The target is a YkgJ family cysteine cluster protein from Nitrospinota: MAKWWEKEPVRFECQQGCFKCCMKPGVVYFDADDVHRAADYVGLNPSEFRKKYRLRKFEGYWEMEVKEGEACTFLTMQGCSIHPAKPKQCSAYPFWKEHLDSKNYWTLVGGFCPGIGEGPPVPAKEIKQYLRDFRL

The starting design is an 80-residue minibinder: HEIRIEVEATGPKARLYAWANLKDNRIIVIVRAIVEENGRRRRVSYAFARPYDPSLEGRERVVVVVEKGYTFDVRVRVLN

This is the structural model for those sequences.
Amino acid sequence: MAKWWEKEPVRFECQQGCFKCCMKPGVVYFDADDVHRAADYVGLNPSEFRKKYRLRKFEGYWEMEVKEGEACTFLTMQGCSIHPAKPKQCSAYPFWKEHLDSKNYWTLVGGFCPGIGEGPPVPAKEIKQYLRDFRL
Amino acid sequence: HEIRIEVEATGPKARLYAWANLKDNRIIVIVRAIVEENGRRRRVSYAFARPYDPSLEGRERVVVVVEKGYTFDVRVRVLN
């Protein structure tokens, strides 16, 4: 059956100067490719990277926790310090499975992400690719 | 404004995360639990909004049942 976001336009455009997605608590997921890319970007091998950032392996991912009241360890005054090598979870934001589960949930994410509802429609093909990139 | 959230859960052991914002006179909340049972993990997530009521002196409380056997008790304080 077609998803609600395949039946109507979904608009999103990341707003200039916004880094709110890097400030929410939760877990940042790195798959093996994400670890390799981020480690290479900061001049570490994957093992050093996982140890330095205290990543825990679980079910095909390496997990980095962002505690309540804290921002992501990679957030700086200029935004994400590993932006060119950010994990696919972050590249896919806000197009996550849980955010797209219902139109209501998507609309409520707009209360945190000012880019939701902005800009041109995002093609369903592109949304499908984001969902393939980060499957949790 | 400054927003503080307290989240408790009834159900299986979980790591709890909560995120809130005040926008257009509404308090918008996302709660997430990473539930561990018998060596397995699953994510339980819920998003909701309520009209902001300043007469409650920033003591908003919401009880949300997201699945059988799992309930969030969410308290939100808005500080001026």
């Amino acid at each position: 059956m077609a998803k609600w976001w395949e039946k109507e336009p979904v608009r999103f455009e990341c707003q200039q100067g916004c880094f709110k997605c890097c400030m929410k608590p939760g877990v940042v997921y790195f798959d093996a490719d994400d670890v390799h890319r981020a480690a290479d970007y900061v001049g570490l091998n994957p093992s050093e990277f996982r140890k330095k950032y205290r990543l825990r392996k679980f079910e095909g991912y390496w997990e980095m926790e962002v505690k309540e009241g804290e921002a992501c360890t990679f957030l700086t005054m200029q935004g994400c310090s590993i932006h060119p090598a950010k994990p696919k979870q972050c590249s896919a934001y806000p197009f996550w499975k849980e955010h797209l589960d219902s139109k209501n949930y998507w609309t409520l994410v707009g209360g945190f992400c000012p880019g939701i509802g902005e800009g041109p429609p995002v093609p369903a093909k592109e949304i499908k690719q984001y969902l393939r990139d980060f499957r949790l | 404004h400054e927003i503080r959230i307290e989240v408790e859960a009834t159900g299986p052991k979980a790591r709890l995360y909560a995120w809130a914002n005040l926008k257009d006179n509404r308090i918008i909340v996302i709660v997430r639990a990473i539930v561990e049972e018998n060596g397995r993990r699953r994510r339980v997530s819920y998003a909701f909004a309520r009209p902001y009521d300043p007469s409650l002196e920033g003591r908003e409380r919401v009880v949300v049942v997201v699945e059988k056997g799992y309930t969030f008790d969410v308290r939100v304080r808005v500080l001026n």

The site has a hydrophobic helical patch, where target Tyr105, Leu108, Val109 and Phe112 surround the accessible backbone of Gly110 and Gly111. It also takes in the target's stretch from Lys24 to Tyr29 and the acidic Glu63, Glu65 and Glu98. The binder meets it with strands 2, 3 and 4. Every structure and binding outcome here comes from a model, and none has been measured.

Round 1 changes binder asparagine 21 to alanine and serine 45 to glutamine. With both present, the binder's hold is predicted to loosen greatly. On strand 2, Ala21 still touches target Phe112 but cannot make the hydrogen bond that Asn21 gives to the target's Gly111 backbone. On strand 4, Gln45 keeps the hydrogen bond to target Tyr105 and rests against that ring and Glu98, while binder Ile34 leaves target Val27. The lost backbone bond is a plausible cause, though the mutations are not separated. The starting design remains the current lead.

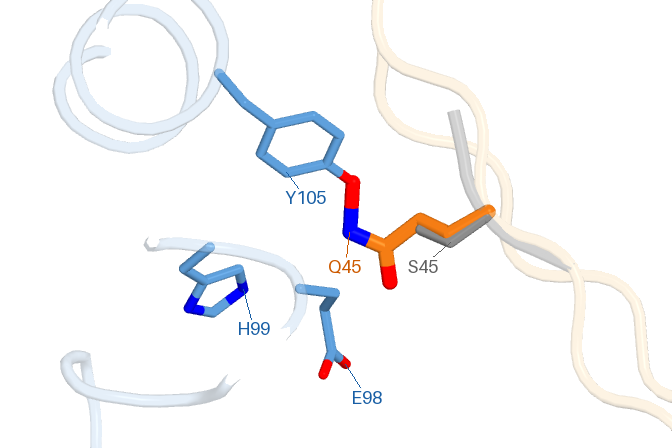
Serine 45 to glutamine is shown with the old side chain gray, the new one orange, and target Glu98, His99 and Tyr105 blue. The close-ups each come from a single predicted structure, whose polar contacts are dashed; the text goes by what most predictions agree on, which may be fewer bonds.

In round 2, after alanine 18 to proline, the model suggests tighter binding. On strand 2, Ala18 only grazes target Pro25 and Glu68, whereas Pro18 settles against Glu68. Binder Ile30 also gains target Val109, although Ile34 loses target Val27. Proline restricts the backbone, so it may hold the strand in a useful shape as well as adding contact. This becomes the current lead.

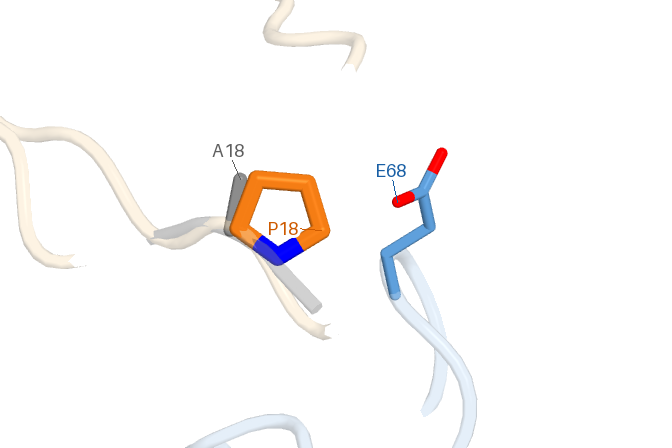
Alanine 18 to proline is shown beside target Glu68.

Round 3 takes isoleucine 28 to leucine and isoleucine 30 to alanine, and the computed verdict is greatly reduced binding. In the current lead these strand 3 residues cover the hydrophobic patch: Ile28 meets target Leu108, Gly111 and Phe112, and Ile30 meets target Tyr105, Val109 and Phe112. The variant cannot be placed reliably, so there are no new contacts to read. Reshaping one side chain and truncating its neighbour presumably spoils the fit, and both mutations are dropped.

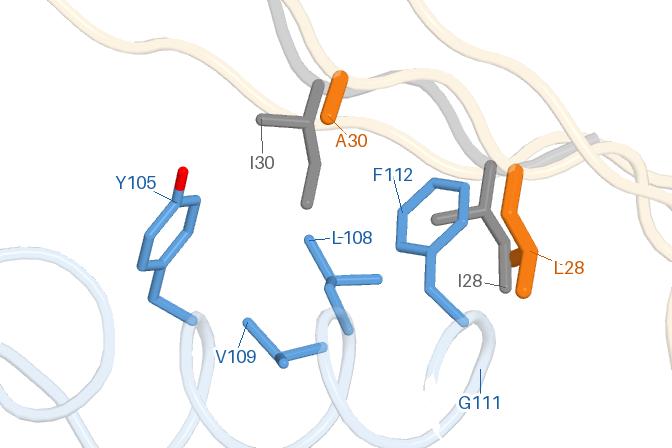
Isoleucine 28 to leucine and isoleucine 30 to alanine are shown with target Tyr105, Leu108, Val109 and Phe112.

Round 4 changes asparagine 21 to glutamate, and the binder's hold is expected to loosen. Glu21 stays against target Phe112 but loses the bond to the Gly111 backbone. Binder Ile30 and Ser45 lose packing with target Tyr105, while binder Arg32 gains target Trp96. Neither glutamate nor alanine has a side chain that can donate a hydrogen bond to a backbone carbonyl, which suggests that the amide is what matters. Asn21 stays.

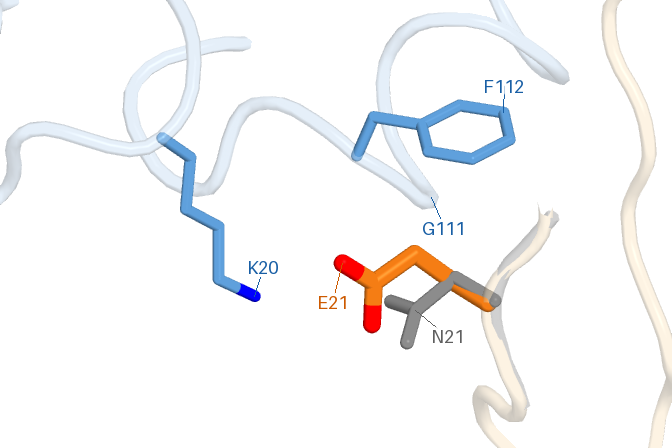
Asparagine 21 to glutamate is shown near target Lys20, Gly111 and Phe112.

After proline 12 to valine and tryptophan 19 to glutamine in round 5, the binder is predicted to bind more tightly. Position 12, in a loop, makes no lasting target contact either way. On strand 2, Trp19 spans target Lys24, Pro25 and Phe112, and Gln19 keeps only Phe112. Binder Arg32 is no longer close to the like charge of target Lys24, which may help, but it loses packing with target Glu98, as binder Ile30 does with target Tyr105. The contacts do not clearly explain the gain, and neither mutation can claim it alone. Both enter the current lead.

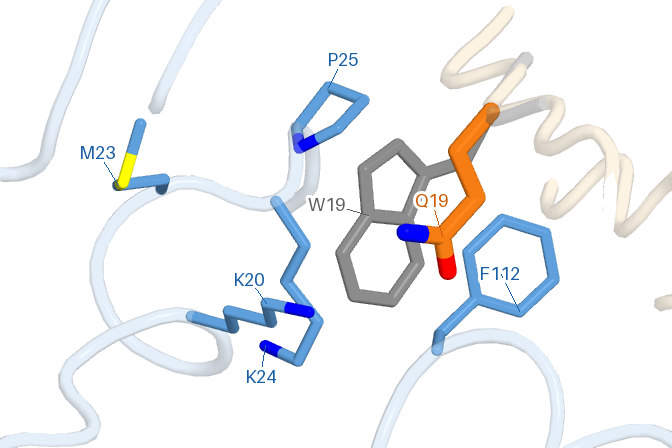
Tryptophan 19 to glutamine is shown with target Lys24, Pro25 and Phe112 among its neighbours.

In round 6, the modelled verdict on isoleucine 5 to proline is essentially unchanged binding. Ile5, on strand 1, only brushes target Glu68, and Pro5 has no persistent contact, so the interface has little to lose. The current lead keeps its isoleucine.

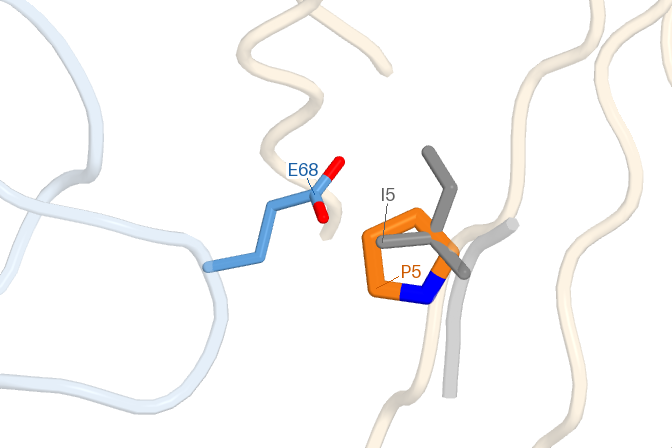
Isoleucine 5 to proline is shown near target Glu68.

Round 7 changes glutamate 67 to lysine and arginine 75 to serine, and the predicted hold stays about the same. These positions, on binder strands 5 and 6, do not engage the target before or after. Binder Arg32 picks up target His99 without evident benefit, and neither mutation is kept.

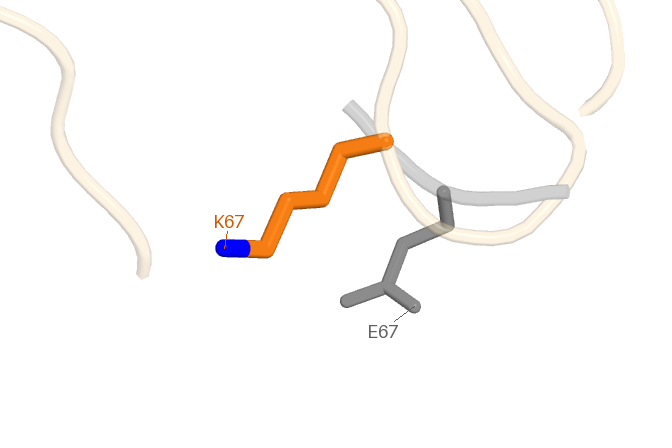
Glutamate 67 to lysine is shown with no target residue near enough to draw.

In round 8, after isoleucine 5 to glutamate, the binder is expected to bind far more loosely. Glu5 finds no steady partner, the binder shifts on the target, and binder Arg43 loses the salt bridge it makes to target Glu98 in the current lead. Since proline is tolerated here, losing isoleucine is unlikely to be the whole problem. The new charge may be repelled by target Glu68, or may disturb the binder's own packing. The mutation is discarded.

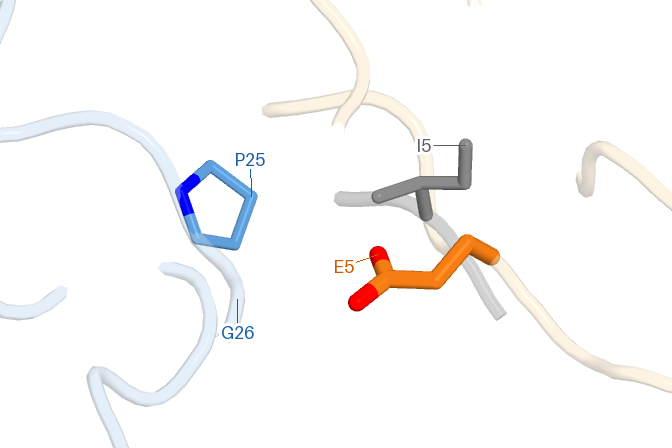
Isoleucine 5 to glutamate is shown near target Pro25 and Gly26, with the old binder laid onto the new pose.

In round 9, the computed verdict on tyrosine 17 to arginine is reduced binding. Tyr17, on strand 2, lies across target Pro25, Gly26, Val27 and Glu65 and hydrogen bonds to Glu65. Arg17 retains only Val27 and forms no salt bridge despite the nearby acids. Binder Arg41 also loses its bridge to target Glu63 and binder Arg43 lets go of target Tyr29, though binder Ile34 gains target Phe58. A flat ring with a polar tip seems to suit this surface better than a flexible cation, and Tyr17 stays.

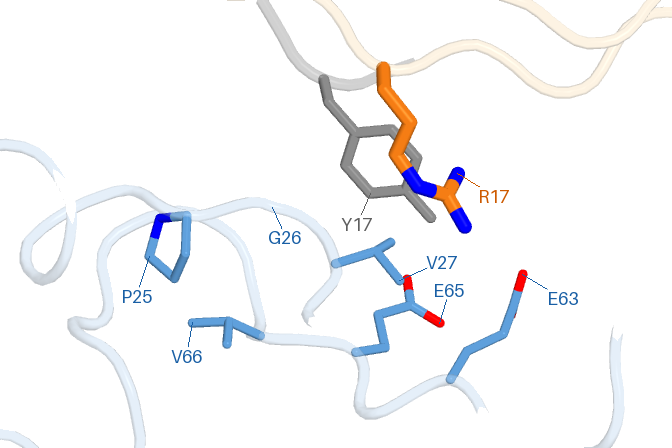
Tyrosine 17 to arginine is shown with target Pro25, Gly26, Val27, Glu63 and Glu65.

Round 10 makes isoleucine 28 to leucine on its own, and the hold is predicted to loosen sharply. Ile28 sits against target Leu108 and Phe112, but Leu28 meets Tyr105 and Leu108 as the whole binder shifts. Binder Tyr17 comes off target Pro25 and Gly26, and binder Arg15 loses its bridge to target Glu65. New contacts, including a bridge from binder Arg4 to target Glu68, do not make up for this. The two side chains are isomers, so the position of the branch appears to matter, perhaps also because isoleucine favors a strand. Ile28 is retained.

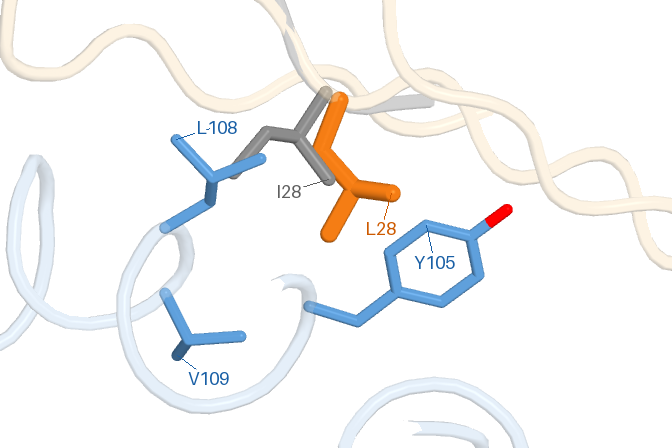
Isoleucine 28 to leucine is shown with target Tyr105, Leu108 and Val109, with the old binder laid onto the new pose.

After tyrosine 17 to serine, glutamine 19 to asparagine and arginine 43 to lysine in round 11, the model suggests looser binding. Ser17 scarcely reaches target Gly26 and Val27, while Asn19 keeps target Phe112 and adds Lys24. On strand 4, Lys43 preserves the bridge to target Glu98 but gives up arginine's packing and hydrogen bonds with target Tyr29 and Leu136. Losing either the ring or the guanidinium could account for the result, and the current lead stands.

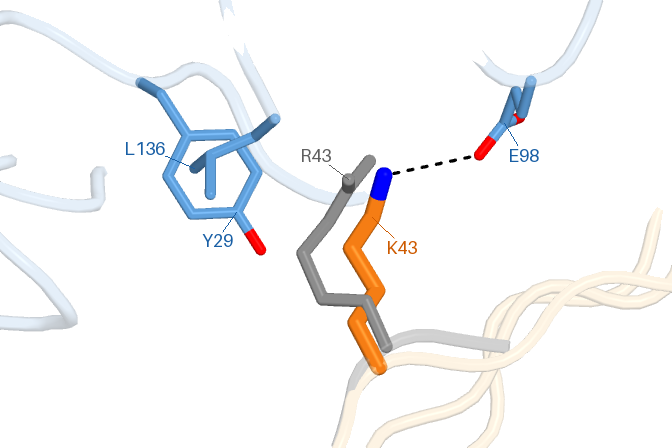
Arginine 43 to lysine is shown with target Tyr29, Glu98 and Leu136.

Round 12 combines arginine 15 to alanine, glutamine 19 to methionine and lysine 23 to serine, and the predicted verdict is greatly reduced binding. All lie on strand 2. Ala15 forfeits the bridges to target Glu63 and Glu65, and Ser23 loses both the bond to the target's Gly110 backbone and the contact with Gly111. Met19 keeps target Phe112 and adds Lys24, while binder Arg43 loses its hydrogen bond to target Tyr29. Removing polar anchors at both ends of the strand is the likeliest explanation. None of the mutations is kept.

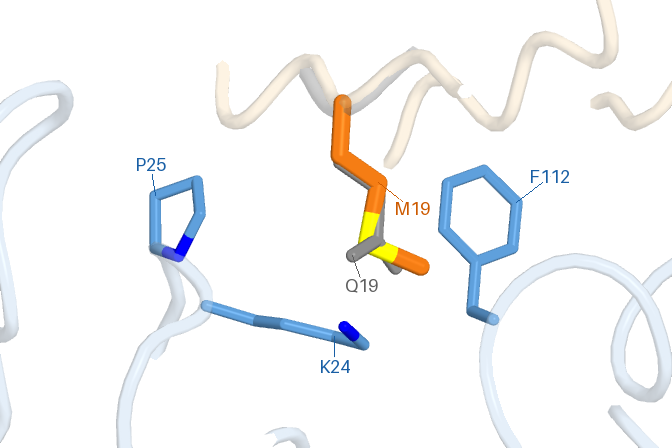
Glutamine 19 to methionine is shown with target Lys24, Pro25 and Phe112.

Round 13 changes lysine 23 to tyrosine, and the hold is expected to stay much as it is. The hydrogen bond to target Gly110 goes, but the ring lies over Gly110 and Gly111, and binder Ile28 regains target Gly111. Packing apparently substitutes for the polar contact. With no clear gain, the current lead keeps Lys23.

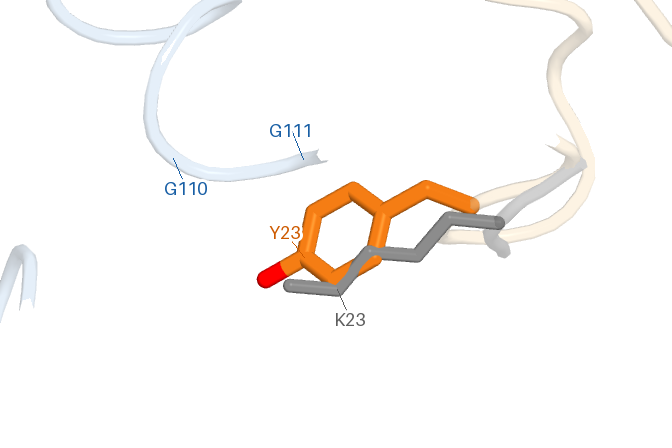
Lysine 23 to tyrosine is shown beside target Gly110 and Gly111.

After alanine 47 to proline and aspartate 53 to threonine in round 14, the binder is predicted to bind about as before. On strand 4, Pro47 keeps target Tyr105 but loses Leu108, and loop position 53 stays out of the interface. Binder Ile30 and Arg32 gain target Tyr105 and His99 respectively, perhaps offsetting the loss. The pair is not carried forward.

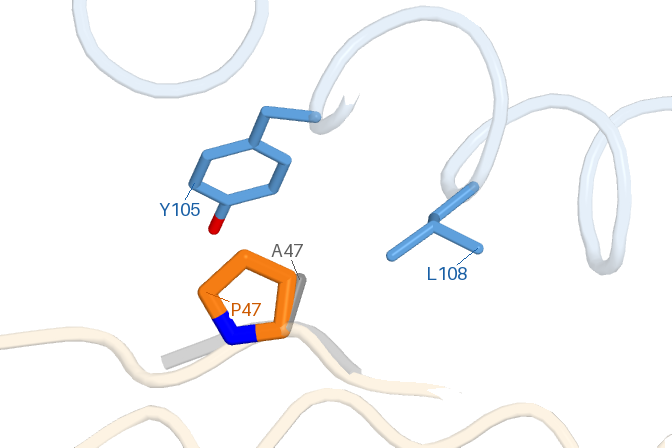
Alanine 47 to proline is shown with target Tyr105 and Leu108.

Round 15 takes arginine 15 to glutamate, lysine 23 to arginine and serine 45 to glutamate, and the computed verdict is much weaker binding. No trustworthy placement emerges, so only the old contacts can guide us. Glu15 would put an acid where arginine pairs with target Glu63 and Glu65, and Glu45 would replace the small hydroxyl bonded to target Tyr105. Repulsion is a reasonable guess, though the effect of Arg23 near target Gly110 is unknown. The current lead is unchanged.

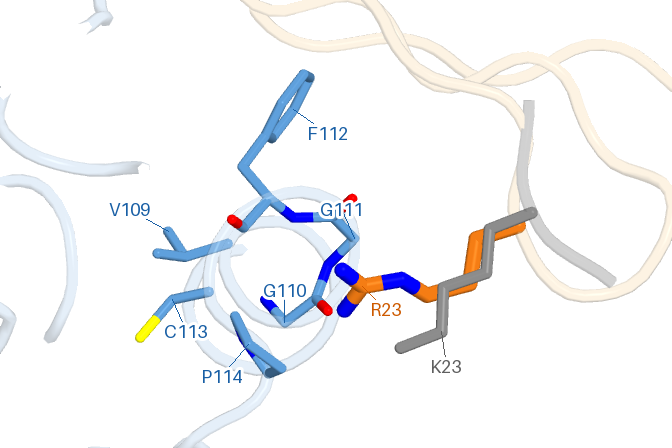
Lysine 23 to arginine is shown with target Val109 through Pro114, with the variant laid onto the earlier design's pose.

Round 16 changes glutamate 8 to arginine, tyrosine 46 to phenylalanine and glutamate 57 to arginine. With these present, the hold is predicted to tighten. Position 8 on strand 1 and position 57 in a loop have no stable target contact before or after, and Phe46 on strand 4 only begins to brush target Tyr105. The gains appear elsewhere: binder Ile30 regains target Tyr105, and binder Arg32 rests against target Trp96 and His99. A more positive binder may suit this acidic site, or the sheet may settle differently, but no single mutation can be credited. All three are kept.

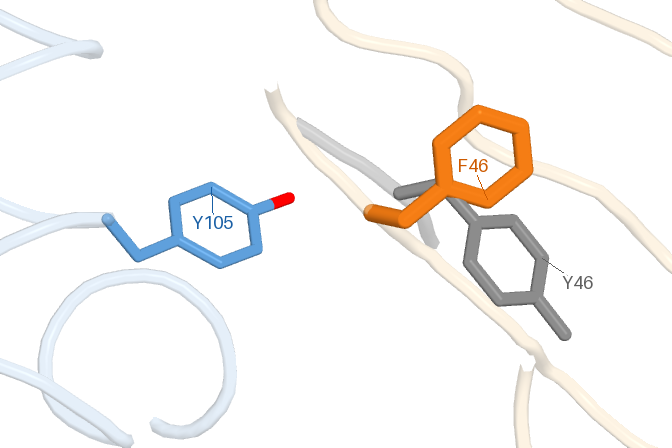
Tyrosine 46 to phenylalanine is shown near target Tyr105.

That design is the best overall, with a confidently modelled interface and far better predicted binding than the start. It carries Arg8, Val12, Pro18, Gln19, Phe46 and Arg57: HEIRIEVRATGVKARLYPQANLKDNRIIVIVRAIVEENGRRRRVSFAFARPYDPSLRGRERVVVVVEKGYTFDVRVRVLN

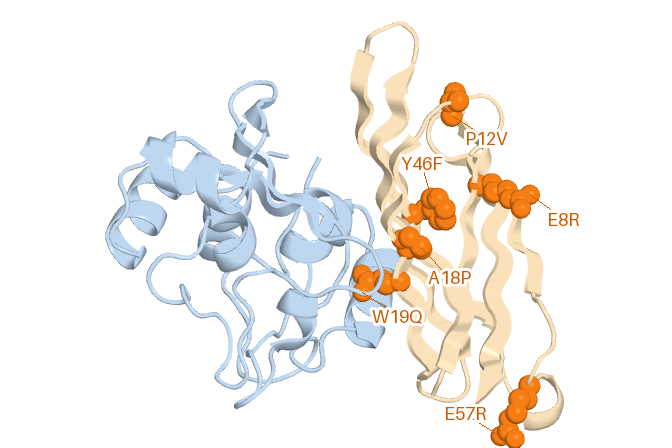
The final complex is shown with the target pale blue, the binder pale orange, and side chains that differ from the start as orange spheres.

The predictions favor a binder that covers the target's helical patch with closely fitting, beta-branched side chains: Ile28 against target Leu108 and Phe112, and Ile30 against target Tyr105, Val109 and Phe112. Beside them, the small binder residues Ser45 and Ala47 meet target Tyr105. On strand 2, the model prefers Tyr17 across target Pro25 to Val27, Pro18 against target Glu68, and the Asn21 amide bonded to the target's Gly111 backbone. Binder position 23 accepts either lysine or tyrosine.

Around this core, the favored design answers the target's acids with arginines: binder Arg15 and Arg41 on the side of target Glu63 and Glu65, and binder Arg32 and Arg43 at target Glu98. Their individual worth is untested, as is that of Gln19 and the other mutations that arrive in groups. The predictions argue against leucine at binder position 28, arginine at 17, and glutamate at 5 or 21. Less directly, they also warn against shrinking positions 17, 21 and 30 or removing the positive charge at 15.